Substitutions in a minibinder designed against an LpdD-like chaperone-like protein

The target is an LpdD-like chaperone-like domain-containing protein from Clostridia.

Target sequence: MENFTIEAGEENHKVILSVSLTEQGISTLLTGGDRPHVGGMVLAVPRTSLTGSGISSDVWIVPVPGHKDVTAAEQVATVICRETGEVVAVTAGIHIDGATGKDLELILKNVQEGARLAAAECKKRKTK

Starting binder sequence: MNYKLLKEVEIKLDNGDTLVQSLYLDGNRIRVDQELFDGEDPSNYQSISFITDDAERAIAAMLQFMGKIPEELYELLEKIQELRAQQ

All structures and effects described here come from comparing computed models of the complex, and none has been measured.

With N15→D, predicted binding comes out stronger than for the starting design. This binder loop position makes no lasting contact with the target as either asparagine or aspartate, so the contacts do not explain the gain. The mutant becomes the baseline, meaning the best design so far, on which further substitutions are made.

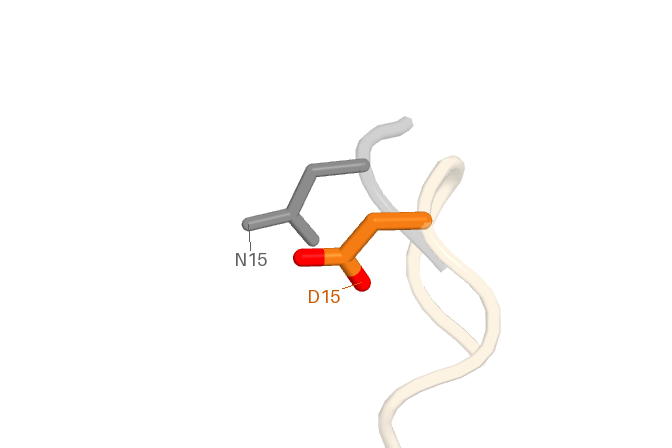
N15→D, with no target residue near enough to draw; close-ups show the old side chain in gray, the new one in orange and target residues in blue. The close-ups each come from a single predicted structure, whose polar contacts are dashed; the discussion ignores those that don't recur across predictions.

Due to I51→F, the modelled interaction is severely undermined. I51, on the binder's fourth strand, forms a backbone hydrogen bond with target V59 and rests its side chain against the same residue. With phenylalanine, the binder cannot be placed reliably on the target. The ring may be too bulky to fit where the strands pair, and I51 is kept.

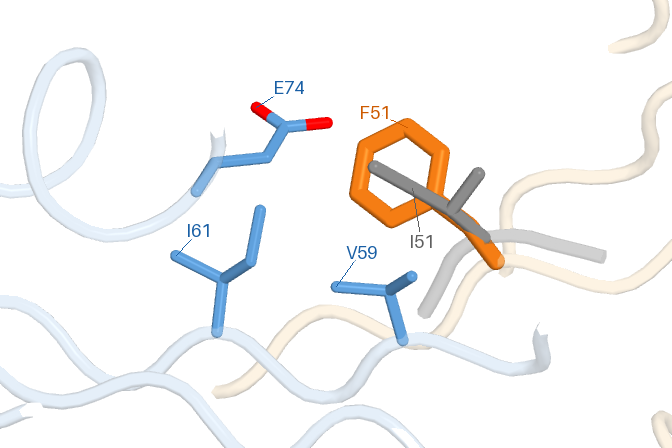
I51→F with target V59, I61 and E74.

From what the model says, F65→I likely has no effect on binding. F65, in the binder's first helix, has no persistent target contact, whereas isoleucine lies against target W60. Binder I48 and A61 also come to touch W60, and binder R57 packs against target D58. The added packing brings no clear benefit, and the baseline stands.

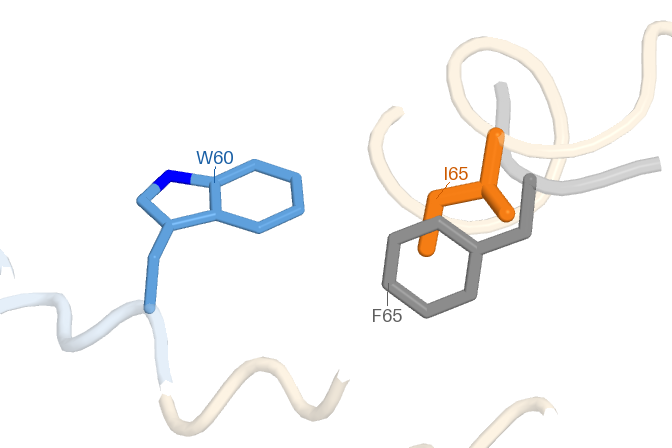
F65→I with target W60.

In silico, the affinity of the Y45→L + I48→L + F50→E + D54→H mutant declines relative to the baseline. On the fourth strand, L48 only grazes target V62, which I48 packs against, while position 45 stays marginal. E50 hydrogen-bonds to target W60 but lacks the packing of F50 against target D58. In the following loop, H54 replaces a salt bridge to target R47 with a hydrogen bond and packing. Poorer nonpolar packing is a plausible cause, but no substitution is isolated and none is retained.

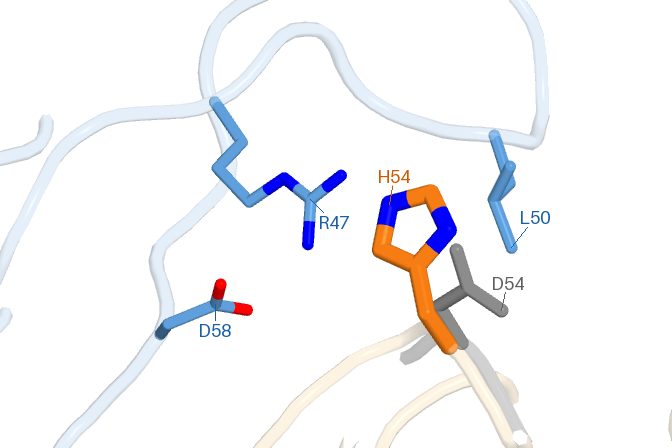
D54→H with target R47, L50 and D58.

With I51→T, predicted binding is about equal to the baseline. Threonine keeps the backbone hydrogen bond to target V59 but gives up the side-chain packing, and the contacts of binder D53 and D54 shift. Threonine is β-branched like isoleucine and suits a strand, so preserving the pairing may matter more here than nonpolar contact. The baseline keeps I51.

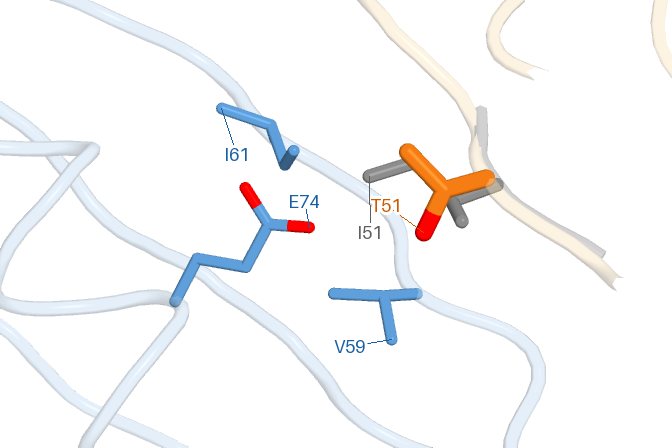
I51→T with target V59, I61 and E74.

Due to F50→M, the computed interaction is undermined. Methionine touches target D58 and W60 just as phenylalanine does, and binder N28 gains a hydrogen bond to target T51, so the contacts alone do not account for the loss. A flexible chain may cover this surface less well than a flat, rigid ring. F50 stays.

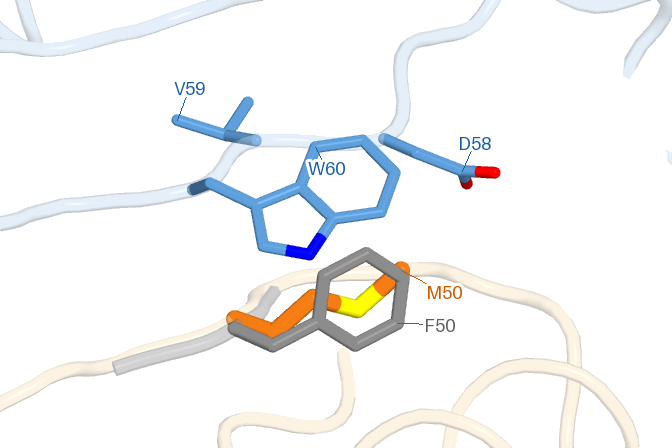
F50→M with target D58, V59 and W60.

The model suggests that D53→E enhances binding. In the loop after the fourth strand, D53 forms a salt bridge with target R47 but sits near the like charge of target D58. The longer glutamate has neither interaction and instead hydrogen-bonds to target S49 and S56, while retaining the bond to the backbone of target L50. Elsewhere, binder R31 gains a salt bridge to target E74 and binder D54 loses its own to R47. Trading a mixed charge environment for serine hydroxyls may be what helps. E53 enters the baseline.

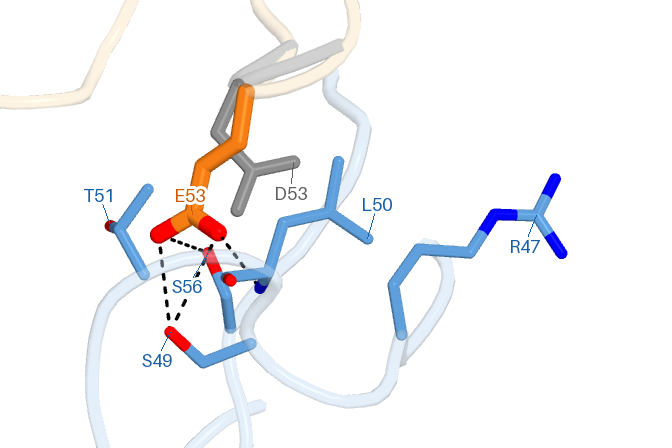
D53→E with target R47, S49, L50, T51 and S56.

In silico, the Q34→E mutant's affinity is on par with the baseline. Neither side chain at this third-strand position engages the target. The salt bridge from binder R31 to target E74 and the packing of binder F50 against target V59 disappear without evident cost, suggesting that both are dispensable. The substitution is not adopted.

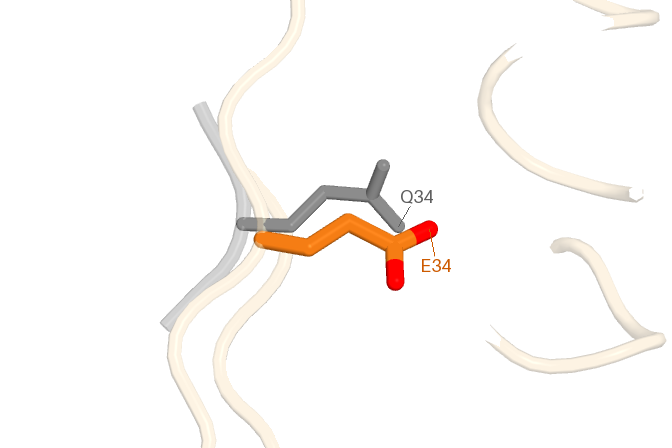
Q34→E, with no target residue close enough to draw.

With M1→A + S49→N + I51→Y + R57→Q, predicted binding comes out far weaker than for the baseline. No reliable complex is obtained. In the baseline, M1 lies against target E74, Q75 and T78, S49 and I51 pair with the backbone of target I61 and V59, and R57 forms a salt bridge with target D58. The ring at position 51 is a likely contributor, since I51→F alone has a similar effect, but the other substitutions may add to it. All are discarded.

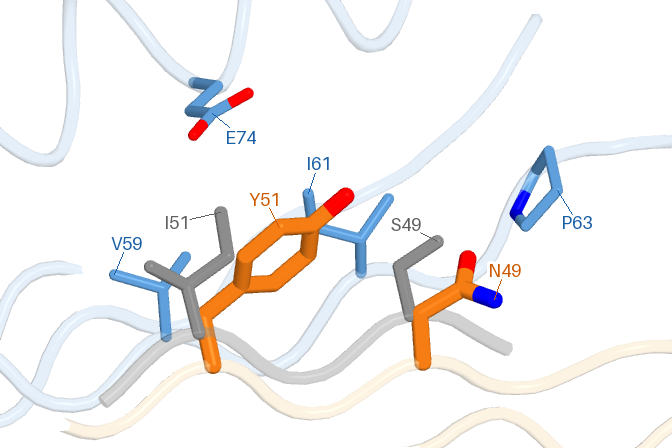
I51→Y and S49→N with target V59, I61, P63 and E74.

Due to S49→K + E53→D + D54→I + R57→F, the modelled interaction is strongly undermined. Again the binder has no dependable placement. The substitutions alter the strand residue paired with target I61 and the loop residues against target L50, and they remove the charge that pairs with target D58. Their effects cannot be separated, and the baseline is unchanged.

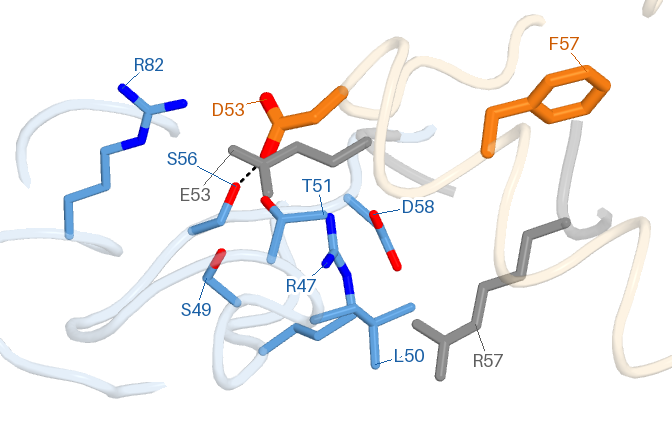
E53→D and R57→F with target R47, S49, L50, T51, S56, D58 and R82.

According to the model, S49→A likely diminishes binding. Alanine preserves the backbone hydrogen bond to target I61 but no longer packs against that residue, and the salt bridge from binder R31 to target E74 is lost. Serine may fit more closely against I61, and alanine is also a poor strand former. The binder keeps S49.

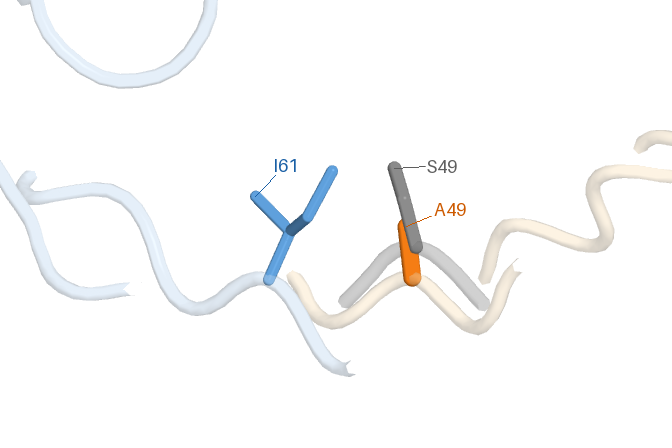
S49→A with target I61.

In silico, affinity improves over the baseline with D26→N + E53→D + F65→I + M66→N. Positions 26, in the second strand, and 66, in the first helix, stay clear of the target. D53 retains the hydrogen bond to target S56 and the packing against target L50, but loses the bonds to target S49 and the L50 backbone. Binder I65 and I48 pack against target W60, and binder R29 now hydrogen-bonds to target S56 and the backbone of S57. Contacts from binder M1, Y3 and R31 to target E74 vanish.

No single substitution can be credited, particularly as F65→I alone is neutral and glutamate outperforms aspartate at position 53 in the earlier background. The new R29 bonds may contribute. All four substitutions are carried forward.

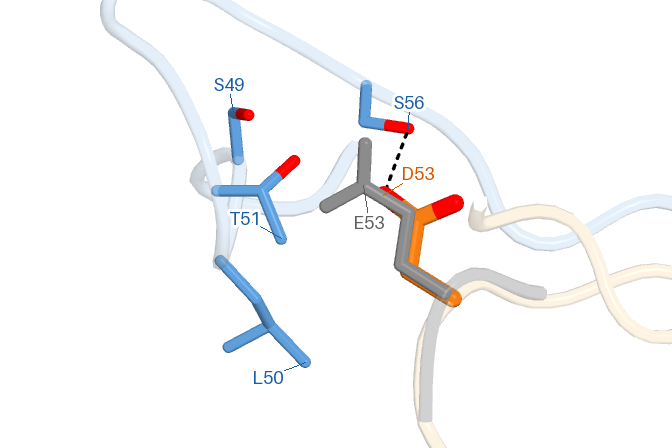
E53→D with target S49, L50, T51 and S56.

With F50→I, predicted binding is far weaker than for the baseline. Isoleucine still touches target W60 but no longer reaches target D58, and binder R57 stops packing against target R47. Together with the methionine result, this suggests that the site needs the breadth of the phenyl ring as well as its hydrophobicity. F50 remains.

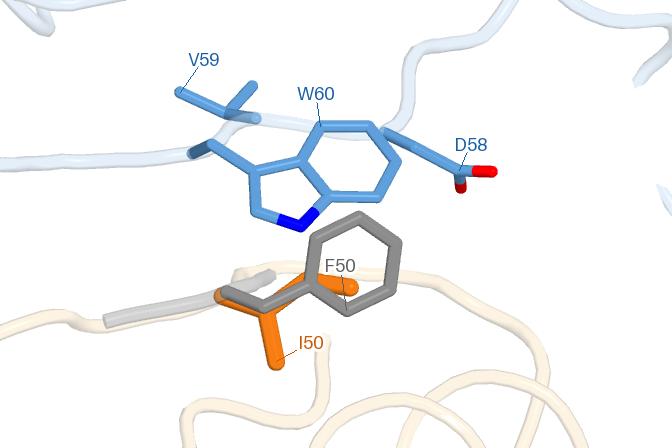
F50→I with target D58, V59 and W60.

Due to A61→I, the computed interaction is greatly undermined. Both side chains pack against target W60 from the binder's first helix, and the hydrogen bond from binder N28 to target T51 is lost in the mutant. The larger, branched residue probably crowds the tryptophan or disturbs the helix. Alanine is kept.

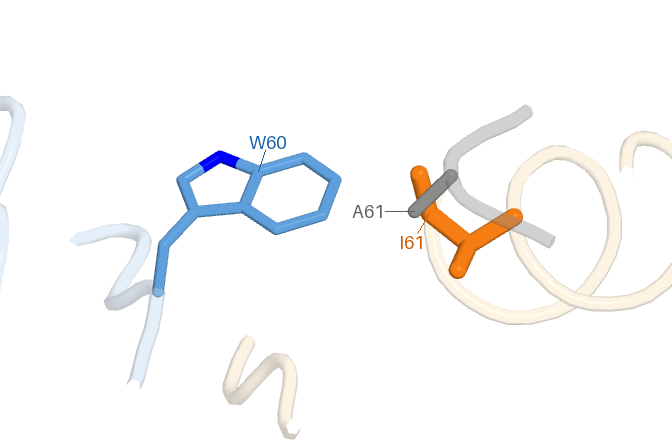
A61→I with target W60.

From what the model says, R57→A + Q64→R + I80→L + Q86→N likely weakens binding. In the first helix, A57 gives up the salt bridge to target D58 and the packing against target R47, although it also relieves the like-charge approach to R47. R64 packs against target W60, which Q64 only brushes. Positions 80 and 86, in the second helix, make no steady target contact. Loss of the salt bridge is a plausible cause but is not isolated, and the set is dropped.

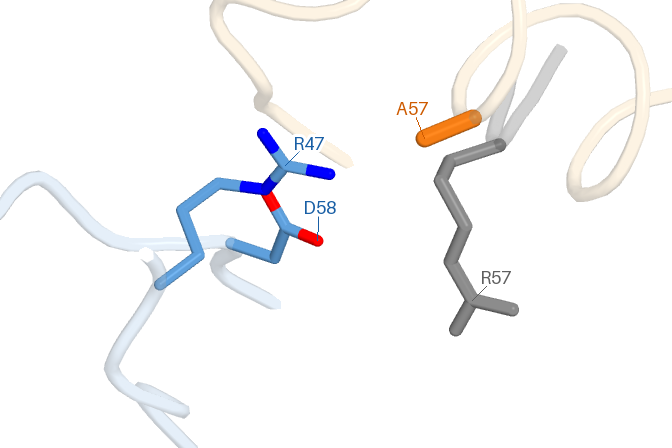
R57→A with target R47 and D58.

In silico, the R29→E mutant's affinity falls below the baseline. Arginine on the binder's third strand donates hydrogen bonds to target S56 and the S57 backbone. Glutamate loses these and forms a salt bridge with target R82, while binder D53 trades its bond to S56 for a salt bridge with target R47. The new charge pairs apparently do not make up for the lost hydrogen bonds, and R29 stays.

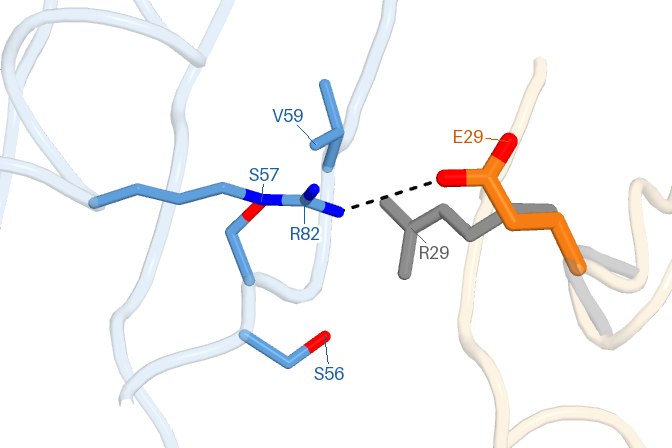
R29→E with target S56, S57, V59 and R82.

With N28→T + S47→Y + S49→D + F50→L, predicted binding comes out much weaker than for the baseline. T28 touches target T51 without the hydrogen bond of asparagine, and binder Y47 loses the contact that serine makes with target P63. D49 keeps only the backbone bond to target I61, and leucine at position 50 reaches target W60 but not D58. Binder I65 also leaves W60. The decline agrees with the single substitutions at positions 49 and 50, though it cannot be apportioned. None of the set is kept.

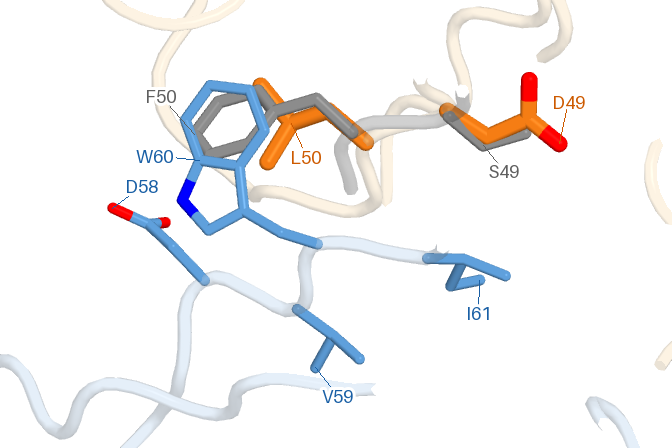
S49→D and F50→L with target D58, V59, W60 and I61.

After I65→F, the modelled interaction is essentially undisturbed. Restoring phenylalanine removes the packing of binder positions 48, 61 and 65 against target W60, mirroring the earlier F65→I mutant. This extra packing therefore seems optional, and I65 is unlikely to account for the gain of the combination that introduced it. The baseline retains I65.

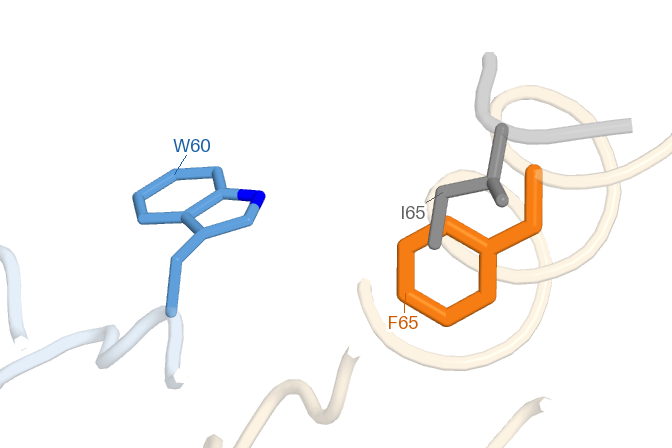
I65→F with target W60.

The model indicates that Y45→T likely enhances binding. Tyrosine on the fourth strand packs against target P65, whereas threonine only skims it, so the contacts do not explain the improvement. A compact, β-branched residue may suit this part of the strand better. T45 is retained.

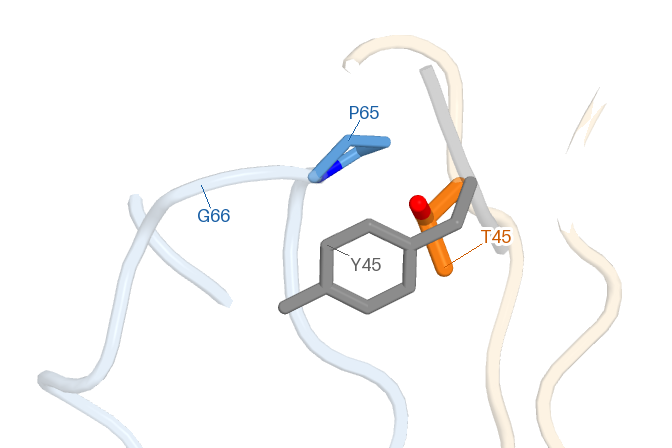
Y45→T with target P65 and G66.

The best design overall carries N15→D + D26→N + Y45→T + F65→I + M66→N, with position 53 back at its original aspartate. Its interface is modelled with confidence, and its predicted binding is far stronger than that of the starting design.

Final binder sequence: MNYKLLKEVEIKLDDGDTLVQSLYLNGNRIRVDQELFDGEDPSNTQSISFITDDAERAIAAMLQINGKIPEELYELLEKIQELRAQQ

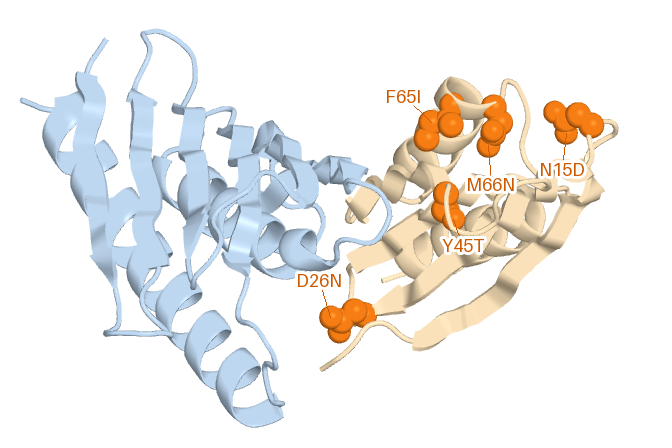
The final complex, with the target in pale blue, the binder in pale orange and side chains that differ from the start as orange spheres.

The predictions favor a binder that pairs a strand with target V59 and I61, here through the backbone of binder positions 51 and 49. Position 49 does best as serine, and position 51 accepts isoleucine or threonine. Phenylalanine at position 50, spanning target D58 to W60, is preferred over every replacement tried. Beside W60, helix position 61 favors the small alanine, while position 65 takes isoleucine or phenylalanine equally well. Threonine is favored over tyrosine at position 45, near target P65.

Around target S56 to D58, the models favor polar partners: arginine at binder position 29 for S56 and S57, an acidic residue at 53 that hydrogen-bonds to S56 and, less certainly, arginine at 57 opposite D58. Contacts with target E74 appear dispensable. The predictions argue against aromatic rings at position 51, non-aromatic residues at 50, added bulk at 61 and charge reversal at 29.